# A nanobody against a YCII-related domain-containing protein

Our target is a bacterial YCII-related domain-containing protein, or possibly one domain of it: MENRTKSKFLVIYQDLNYDIPFTPELSDELTKKHVEHCRDLDSRGILFLCGPVMGEEKGMFILSAESLEEAEDCVNRDPFIINKCYKSYVINEIEEANAGNNYLLEKYLSGE

Our starting binder is a nanobody: QVQLAESGGGLVQPGGSLRLSCSASGGTDFILIMGWYRQAPGKQRELVASIGMKSGGTTNYADSVKGRFTISRDNVEKRVYLEMNNLKPEDTAVYYCNAAKLIGSYWGQGTQVTVSS

Folding the sequences together gives this model.
């Protein structure tokens, strides 16, 4: 049976924008605002996991949201997105596989 | 956790030249811009020059150093250089390397430049 209250969404921030005229002060301020954004999402039960994707200079979020529209709204309010620190992002719904659902084995075997 | 190492400071006569070098190591992914700031005793730290860390990256200079200082970079090794020509006593300061990442900025420990007769 599908859980209809929340889904997981993988967000990838991409195309890091080197054209922004960063100063040390701007970098520090955006970092603080980005962390505040992350804390807000966490306090609302939306943030599952986030972090930099090392080696590719991308950002990653996994959001637990009621819809794609909600996930997009969260992303569009991120100071990194507002200030165009990344030129683009993609969002895709994902299905969580973990030890609790035996990496989806039971769903596969039940024909769901 | 970027670590910055500066070199090249020293004592020079007015009209002389120095070349500063700064290398970044550790977590160097996401470094967008590197540059040099300076601070004389009793003064606030001020930008000297900065450069974007991608091919075609924009340079920026304080008005007081334009035409005398040149910043350049080596993106592969995350290293920047400051060529300082026609040095004047007012250029005397501690020069700090800075790396601005998307998340956070980092400072070197500084190198002394003294321009004195």
């Amino acid at each position: 049976m599908e859980n209809r209250t929340k889904s997981k969404f993988l967000v990838i921030y991409q195309d890091l924008n080197y054209d922004i005229p960063f100063t040390p002060e701007l970098s520090d301020e955006l970092t603080k605002k980005h962390v505040e954004h992350c804390r807000d999402l966490d306090s609302r039960g939306i943030l599952f996991l986030c972090g930099p994707v090392m080696g590719e200079e991308k950002g990653m979020f996994i959001l637990s949201a009621e819809s794609l529209e909600e996930a997009e709204d969260c992303v569009n309010r991120d100071p990194f997105i507002i200030n165009k620190c990344y030129k683009s992002y993609v969002i895709n719904e994902i299905e969580e596989a973990n030890a609790g659902n035996n990496y989806l084995l039971e769903k596969y075997l039940s024909g769901e | 956790q970027v670590q910055l190492a500066e070199s090249g400071g020293g004592l020079v006569q007015p009209g002389g030249s120095l070349r500063l070098s700064c290398s970044a190591s550790g977590g160097t992914d996401f470094i967008l811009i590197m540059g040099w700031y300076r601070q004389a005793p009793g003064k606030q730290r001020e930008l000297v020059a900065s450069i974007g860390m991608k091919s075609g990256g924009t340079t920026n200079y304080a008005d007081s150093v334009k035409g005398r200082f040149t910043i350049s970079r080596d993106n592969v090794e995350k290293r920047v250089y400051l060529e300082m020509n026609n040095l004047k006593p007012e250029d005397t300061a501690v020069y700090y390397c800075n790396a601005a990442k998307l998340i956070g900025s980092y400072w070197g420990q500084g190198t002394q430049v003294t321009v004195s007769s």

Let's look at the site, numbering each chain sequentially rather than by an antibody scheme. A target loop from Leu16 to Thr23 leads into a helix carrying Pro24, Ser27, Asp28 and Thr31. The nanobody's CDR1 and CDR2 meet that loop, and CDR1 also reaches the target's Pro52 and the stretch around Glu57. CDR3 lies along the helix and touches the target's Phe80, Cys85 and Tyr86.

Every structure you will meet, and every gain, loss or tie, is a computational estimate rather than a measurement. Each trial starts from the best design so far and is compared with it.

## CDR3 and the target helix

We begin with two CDR3 mutations, glycine 104 to glutamine and serine 105 to lysine. Under this pair, predicted affinity moves downward. The binder's Gly104 makes backbone hydrogen bonds to the target's Ser27 and Thr31, while Ser105 rests on Pro24 and hydrogen bonds to Asp28. In the variant the pose shifts: Gln104 lies against the target's Met54, Lys105 forms a salt bridge with Asp28, and CDR1 loses its contacts with Gly55 and Pro52. The salt bridge and some new packing around Pro24 apparently cannot replace the close fit to the helix, though we can't blame either mutation alone.

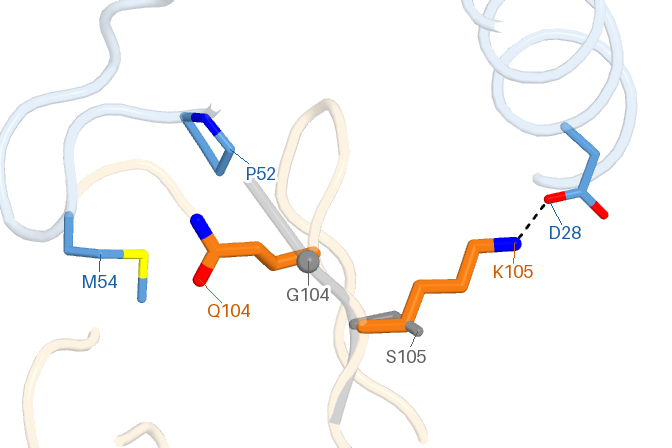
Glycine 104 to glutamine and serine 105 to lysine near the target's Asp28, Pro52 and Met54, with the old binder laid onto the new pose, old side chains gray, new ones orange and target residues blue. Throughout, dashed lines are the polar contacts of just the one model drawn; the discussion ignores those that don't recur across predictions.

Next, asparagine 98 to aspartate, in CDR3, seems in the model to leave affinity intact. Both side chains sit against the target's Pro24. They are nearly the same shape, and the added charge makes no evident difference. We keep the starting design.

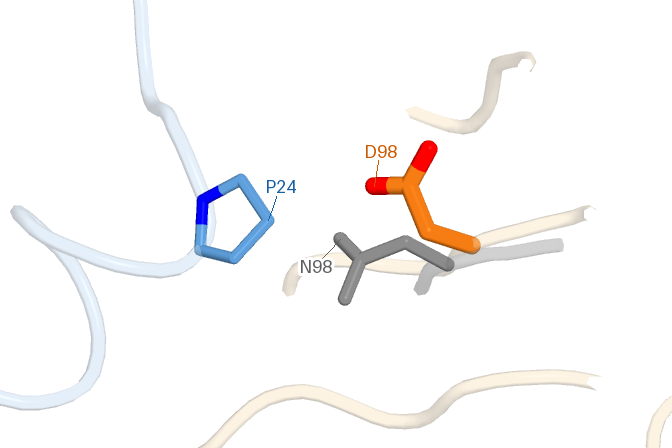
Asparagine 98 to aspartate beside the target's Pro24.

With isoleucine 33 to phenylalanine in CDR1 and serine 105 to asparagine in CDR3, the predicted hold on the target is about the same. Position 33 trades the target's Phe22 for Ile20 and Pro21. Asn105 stays on Pro24 and hydrogen bonds to its backbone, as well as to Ser27 and Asp28. Elsewhere, CDR1 gives up hydrogen bonds to Gly55 and Glu57. Gains and losses may cancel, and neither mutation is kept.

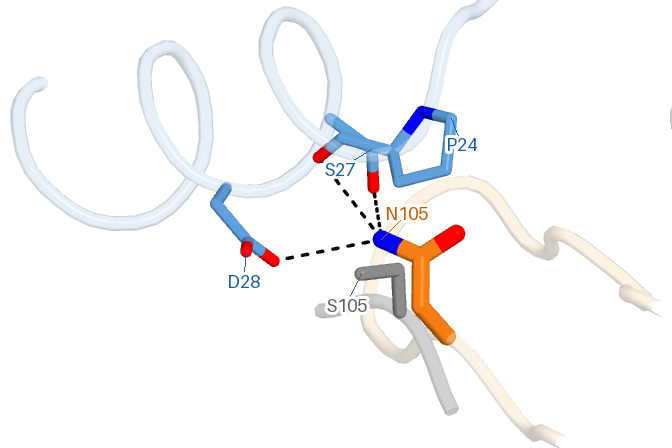
Serine 105 to asparagine, with the target's Pro24, Ser27 and Asp28.

## Around the target's Tyr18 and Phe22

Now we evaluate lysine 54 to valine, in CDR2, and the result is a far looser predicted binder. Lys54 lies against the target's Tyr18, where a long side chain can offer its hydrocarbon stem to the ring. The valine variant cannot be placed reliably on the target. A short, branched side chain plausibly lacks the reach, although the lost charge could also matter.

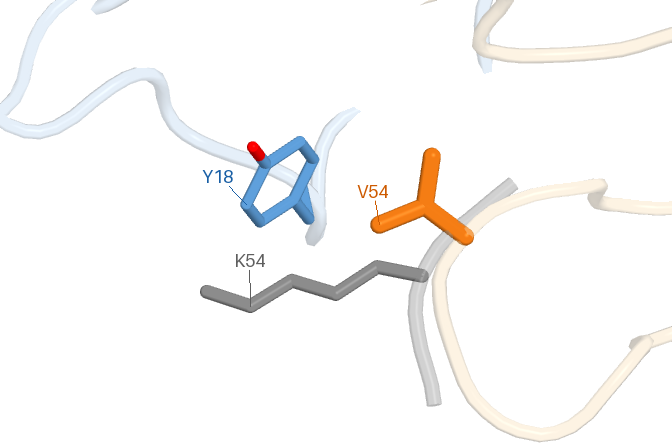
Lysine 54 to valine beside the target's Tyr18.

Alanine 100 to histidine, in CDR3, likely gives a much looser binder, according to the calculation. Ala100 only grazes the target's Phe22, Thr23 and Ser27, and with histidine no dependable pose emerges. Light contact need not mean spare room: a methyl group may fit where a ring cannot.

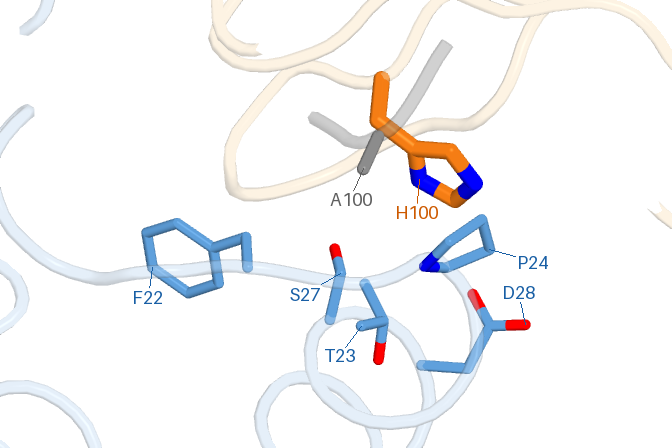
Alanine 100 to histidine, with the target's Phe22, Thr23, Pro24, Ser27 and Asp28.

For leucine 32 to proline, in CDR1, the computed effect on binding is unfavorable. Leu32 nestles among the target's Leu16, Tyr18 and Phe22, a natural home for a hydrophobic side chain. The proline variant's position is uncertain. Proline is shorter and restricts the backbone, so it could spoil either the packing or the loop's shape.

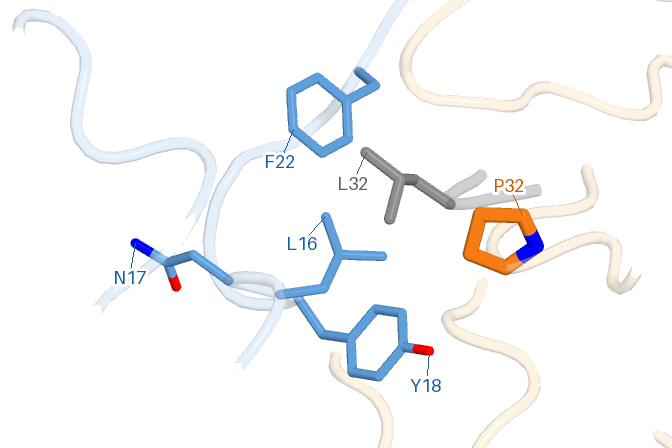
Leucine 32 to proline, with the target's Leu16, Asn17, Tyr18 and Phe22.

Under lysine 54 to arginine, the predicted affinity hardly moves. Arginine lies against the target's Tyr18 just as lysine does. Set beside the valine result, this suggests that CDR2 needs length, positive charge or both here. Lysine stays.

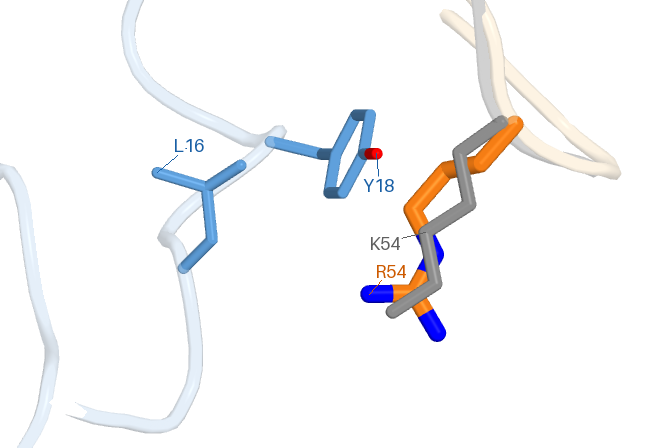
Lysine 54 to arginine, with the target's Leu16 and Tyr18.

## The CDR1 and CDR3 contacts

Aspartate 29 to phenylalanine in CDR1, together with serine 105 to glutamine in CDR3, seems to diminish the modelled affinity sharply. The binder's Asp29 touches the target's Met54 and hydrogen bonds to the backbone of Gly55, close to the similarly charged Glu57. Ser105 sits against Pro24 and Asp28. Both replacements add bulk, but without a trustworthy pose we can't tell which does the damage.

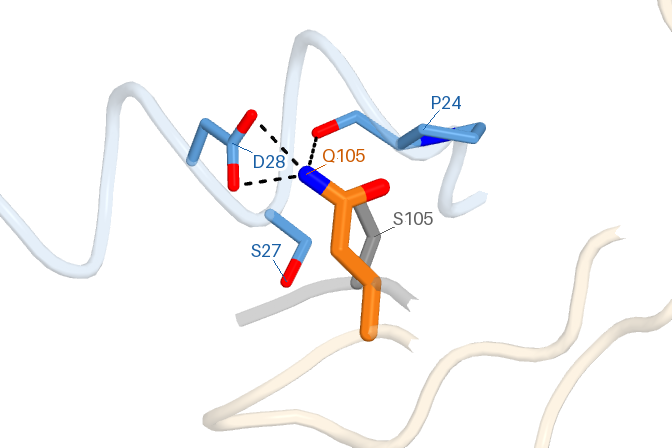
Serine 105 to glutamine, with the target's Pro24, Ser27 and Asp28.

With leucine 102 to valine, in CDR3, the predicted hold loosens. Leu102 reaches into a largely hydrophobic cluster formed by the target's Phe22, Phe80, Cys85 and Tyr86. The valine variant yields no convincing placement. Valine is also hydrophobic, but it is shorter and branches earlier, so shape probably matters here.

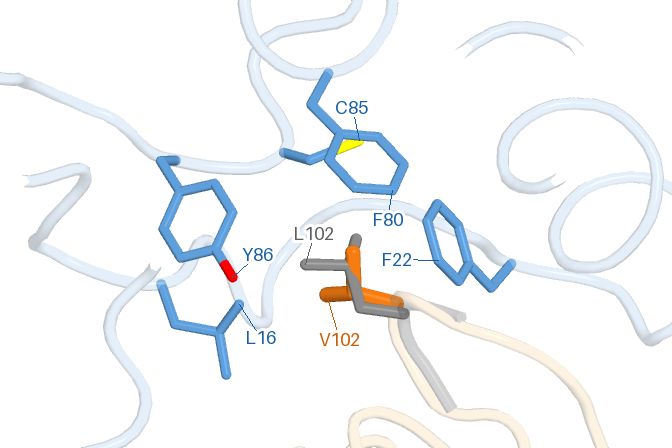
Leucine 102 to valine, with the target's Leu16, Phe22, Phe80, Cys85 and Tyr86.

## CDR2 and CDR3 along the target surface

Here we evaluate glycine 52 to glutamine in CDR2 with asparagine 98 to aspartate in CDR3, and the result is a tighter predicted binder. Gly52 has no steady contact with the target, whereas Gln52 reaches across and hydrogen bonds to the backbone of Tyr18. Asp98 now only brushes Pro24. Since aspartate alone is about neutral, glutamine is the likelier source of the gain, though it is not tested alone. Both mutations are carried forward.

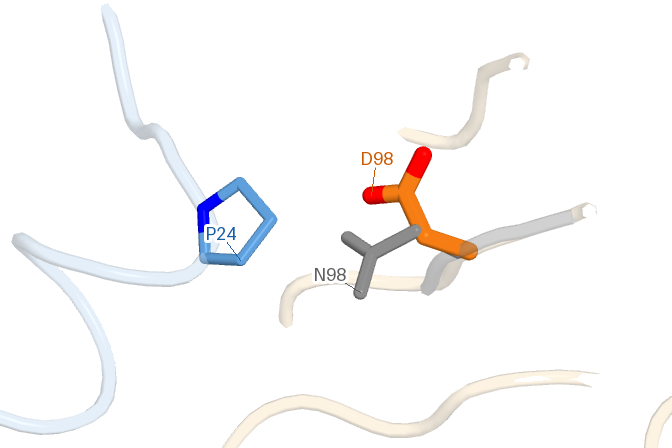
Asparagine 98 to aspartate beside the target's Pro24.

Isoleucine 103 to arginine, in CDR3, is computed to be likely looser than the best design so far. Ile103 rests against the target's Thr31 and Phe80. Arginine keeps Phe80 and adds a hydrogen bond to Tyr86, but leaves Thr31, and CDR1 loses its contacts with Pro52 and its hydrogen bond to Gly55 while picking up others. A compact hydrophobic side chain appears to suit this spot better than a long charged one.

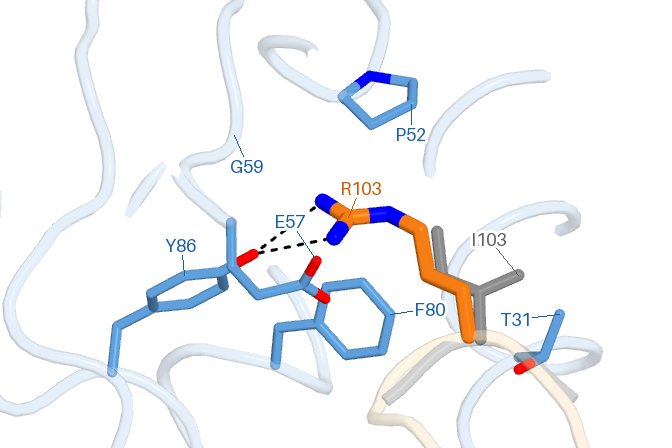
Isoleucine 103 to arginine, with the target's Thr31, Pro52, Glu57, Gly59, Phe80 and Tyr86.

The predicted effect of alanine 100 to leucine is unfavorable. In the current design Ala100 sits on the target's Phe22, and leucine extends that contact to Thr23 and Pro24. The extra contact alone doesn't explain a loss. Together with the histidine trial, it suggests that this CDR3 position has little room.

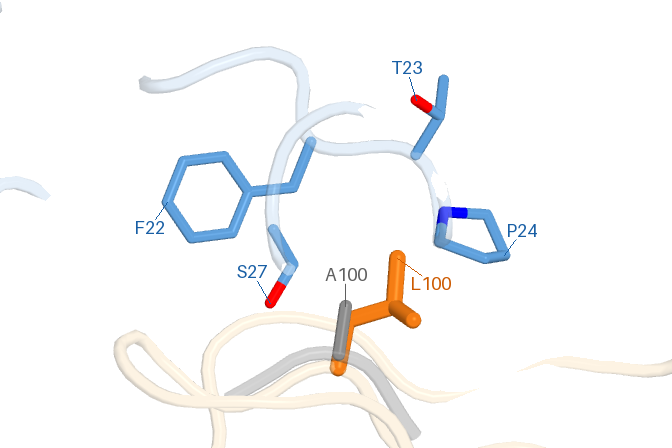
Alanine 100 to leucine, with the target's Phe22, Thr23, Pro24 and Ser27.

## CDR1 and its neighbors

Under aspartate 29 to asparagine, predicted affinity moves upward. Aspartate hydrogen bonds to the backbone of the target's Gly55, but holds a negative charge near Glu57. Asparagine only skims those residues, and the binder's Leu102 also slips off Phe22. So contacts are lost, yet the design improves, plausibly because a repulsion is relieved with little change in size. We keep Asn29.

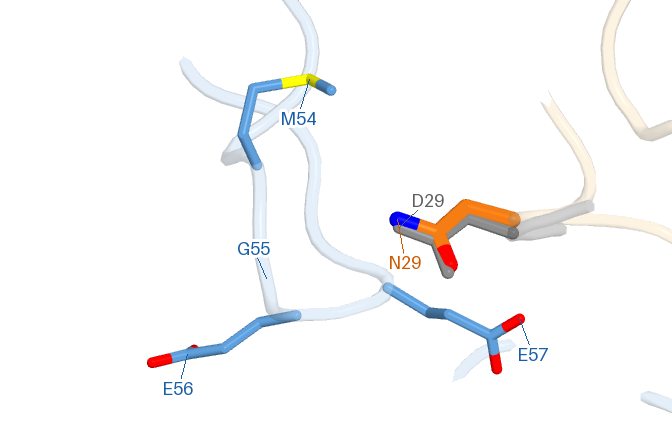
Aspartate 29 to asparagine, with the target's Met54, Gly55, Glu56 and Glu57.

Glutamine 52 to lysine, in CDR2, seems to leave the computed affinity about where it is. The hydrogen bond moves from the backbone of the target's Tyr18 to that of Asp19, and the binder's Ala100 picks up Pro24. Either long polar side chain can apparently find a backbone partner on this loop. Glutamine stays.

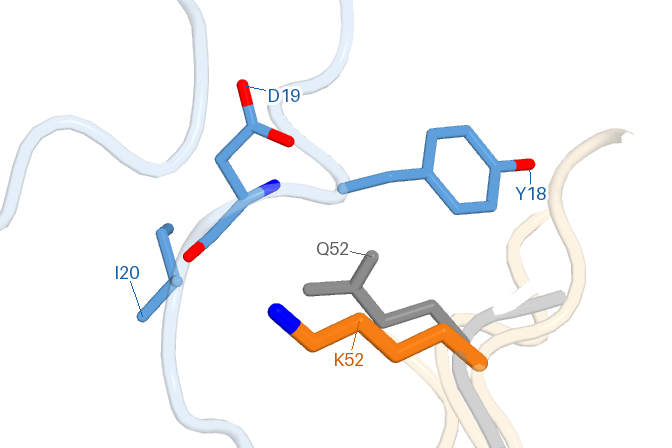
Glutamine 52 to lysine, with the target's Tyr18, Asp19 and Ile20.

With asparagine 29 to arginine, the predicted hold loosens greatly. You might expect a positive charge to suit the target's Glu57, but no salt bridge appears. Where asparagine makes only light contact, arginine lies against Gly55 and hydrogen bonds to its backbone. The binder's Leu102 gains Leu16 and Phe22, while Ser105 loses its backbone hydrogen bond to Asp28. These changes don't readily explain so large a drop, but bulk at position 29 may be the problem.

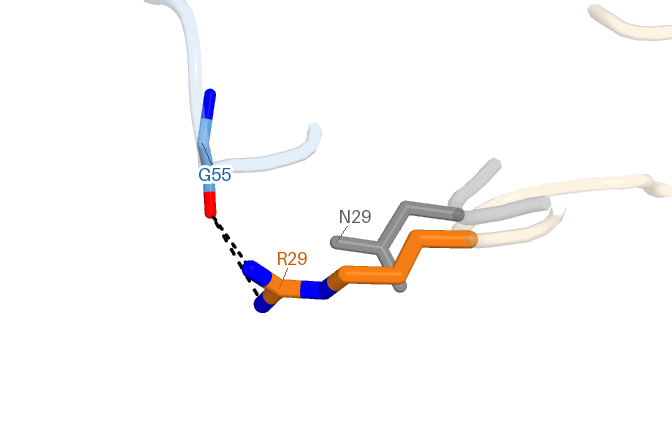
Asparagine 29 to arginine near the target's Gly55, with the old binder laid onto the new pose.

We turn to isoleucine 33 to glutamate, which gives a tighter predicted binder than the best design so far. Glutamate still touches the target's Phe22, and the new contacts arise elsewhere. The framework's Tyr37 gains a hydrogen bond to Glu25. The binder's Gln52 settles against Pro21 and moves its hydrogen bond from the backbone of Tyr18 to that of Phe22. The benefit may therefore be indirect, through a better seating of the neighbors. Glu33 is carried forward.

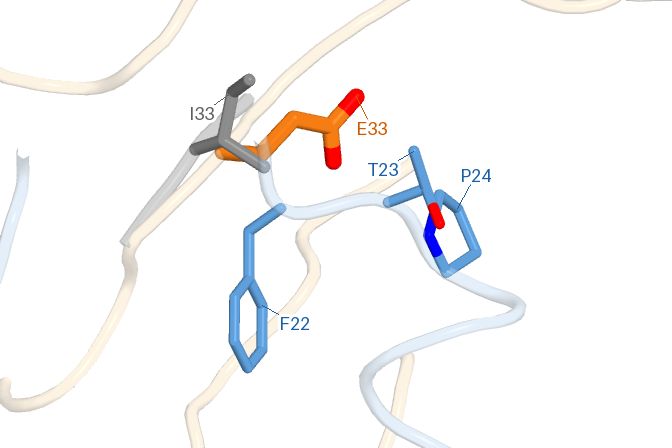
Isoleucine 33 to glutamate, with the target's Phe22, Thr23 and Pro24.

Phenylalanine 30 to methionine with isoleucine 31 to arginine likely makes a far looser binder, by this estimate. The binder's Phe30 lies against the target's Pro52, Glu57 and Lys58, with a backbone hydrogen bond to Glu57, while Ile31 has only glancing contact with Tyr18 and Glu57. The variant has no reliable pose. Losing the aromatic ring is a plausible cause, but the added arginine could be responsible too.

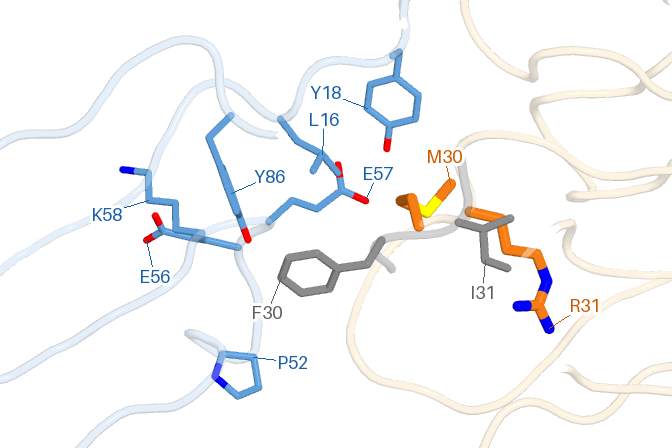
Phenylalanine 30 to methionine and isoleucine 31 to arginine, laid onto the earlier design's pose, with target residues including Tyr18, Pro52, Glu57 and Lys58.

## Back at the helix

For lysine 101 to tyrosine with serine 105 to arginine, both in CDR3, the predicted effect is strongly unfavorable. The backbone of Lys101 hydrogen bonds to the target's Ser27, and Ser105 contacts Pro24 and Asp28. The model cannot settle on a placement for the variant. Bulkier side chains may crowd the helix, though we can't separate the two mutations.

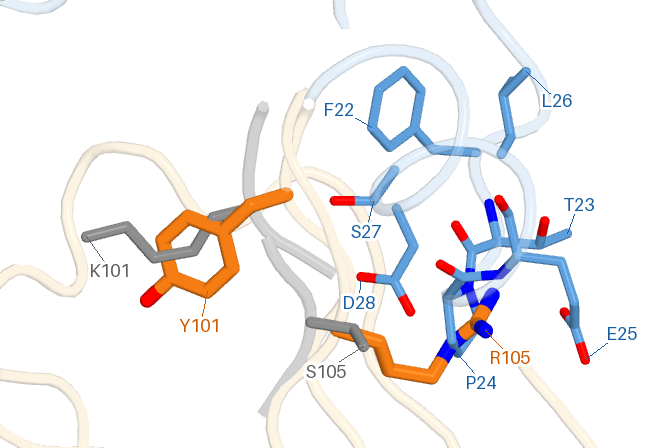
Serine 105 to arginine and lysine 101 to tyrosine, laid onto the earlier design's pose, with the target's Phe22 through Asp28.

## What this target wants

The best design overall carries aspartate 29 to asparagine, isoleucine 33 to glutamate, glycine 52 to glutamine and asparagine 98 to aspartate. It is predicted to bind far better than the start, with a confidently modelled interface.

Its sequence is: QVQLAESGGGLVQPGGSLRLSCSASGGTNFILEMGWYRQAPGKQRELVASIQMKSGGTTNYADSVKGRFTISRDNVEKRVYLEMNNLKPEDTAVYYCDAAKLIGSYWGQGTQVTVSS

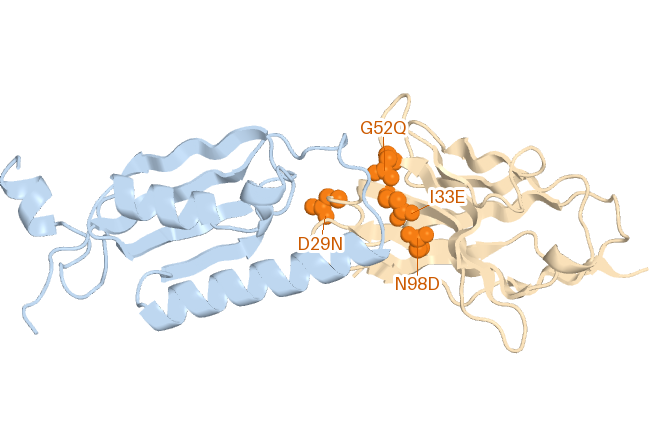
The whole final complex, with the target pale blue, the binder pale orange and the side chains that differ from the start as orange spheres.

The predictions favor keeping well-shaped hydrophobic side chains on the binder: Leu32 against the target's Leu16, Tyr18 and Phe22, Leu102 against Phe80, Cys85 and Tyr86, and Ile103 against Thr31 and Phe80. Phe30 probably belongs with them, although it is never changed alone.

Along the target's loop, they favor a long polar residue at binder position 52 to reach the backbone, and glutamate at 33. Position 54 suits lysine or arginine against Tyr18, and in the final model Lys54 also forms a salt bridge with Asp19. Near the target's Glu57, they favor a small, neutral asparagine at 29.

At the helix, they favor a close approach, with Ala100, Gly104 and Ser105 staying small, CDR3 hydrogen bonding to Ser27, Asp28 and Thr31, and the framework's Tyr37 and Trp107 covering Pro24. The evidence at 104 and 105 comes only from paired mutations: asparagine at 105 appears in a tie, while lysine, glutamine and arginine appear in losses.

Finally, the predictions argue against bulk at 29 or 100, proline at 32, valine at 54 or 102, and arginine at 103, even where a replacement offers new contacts.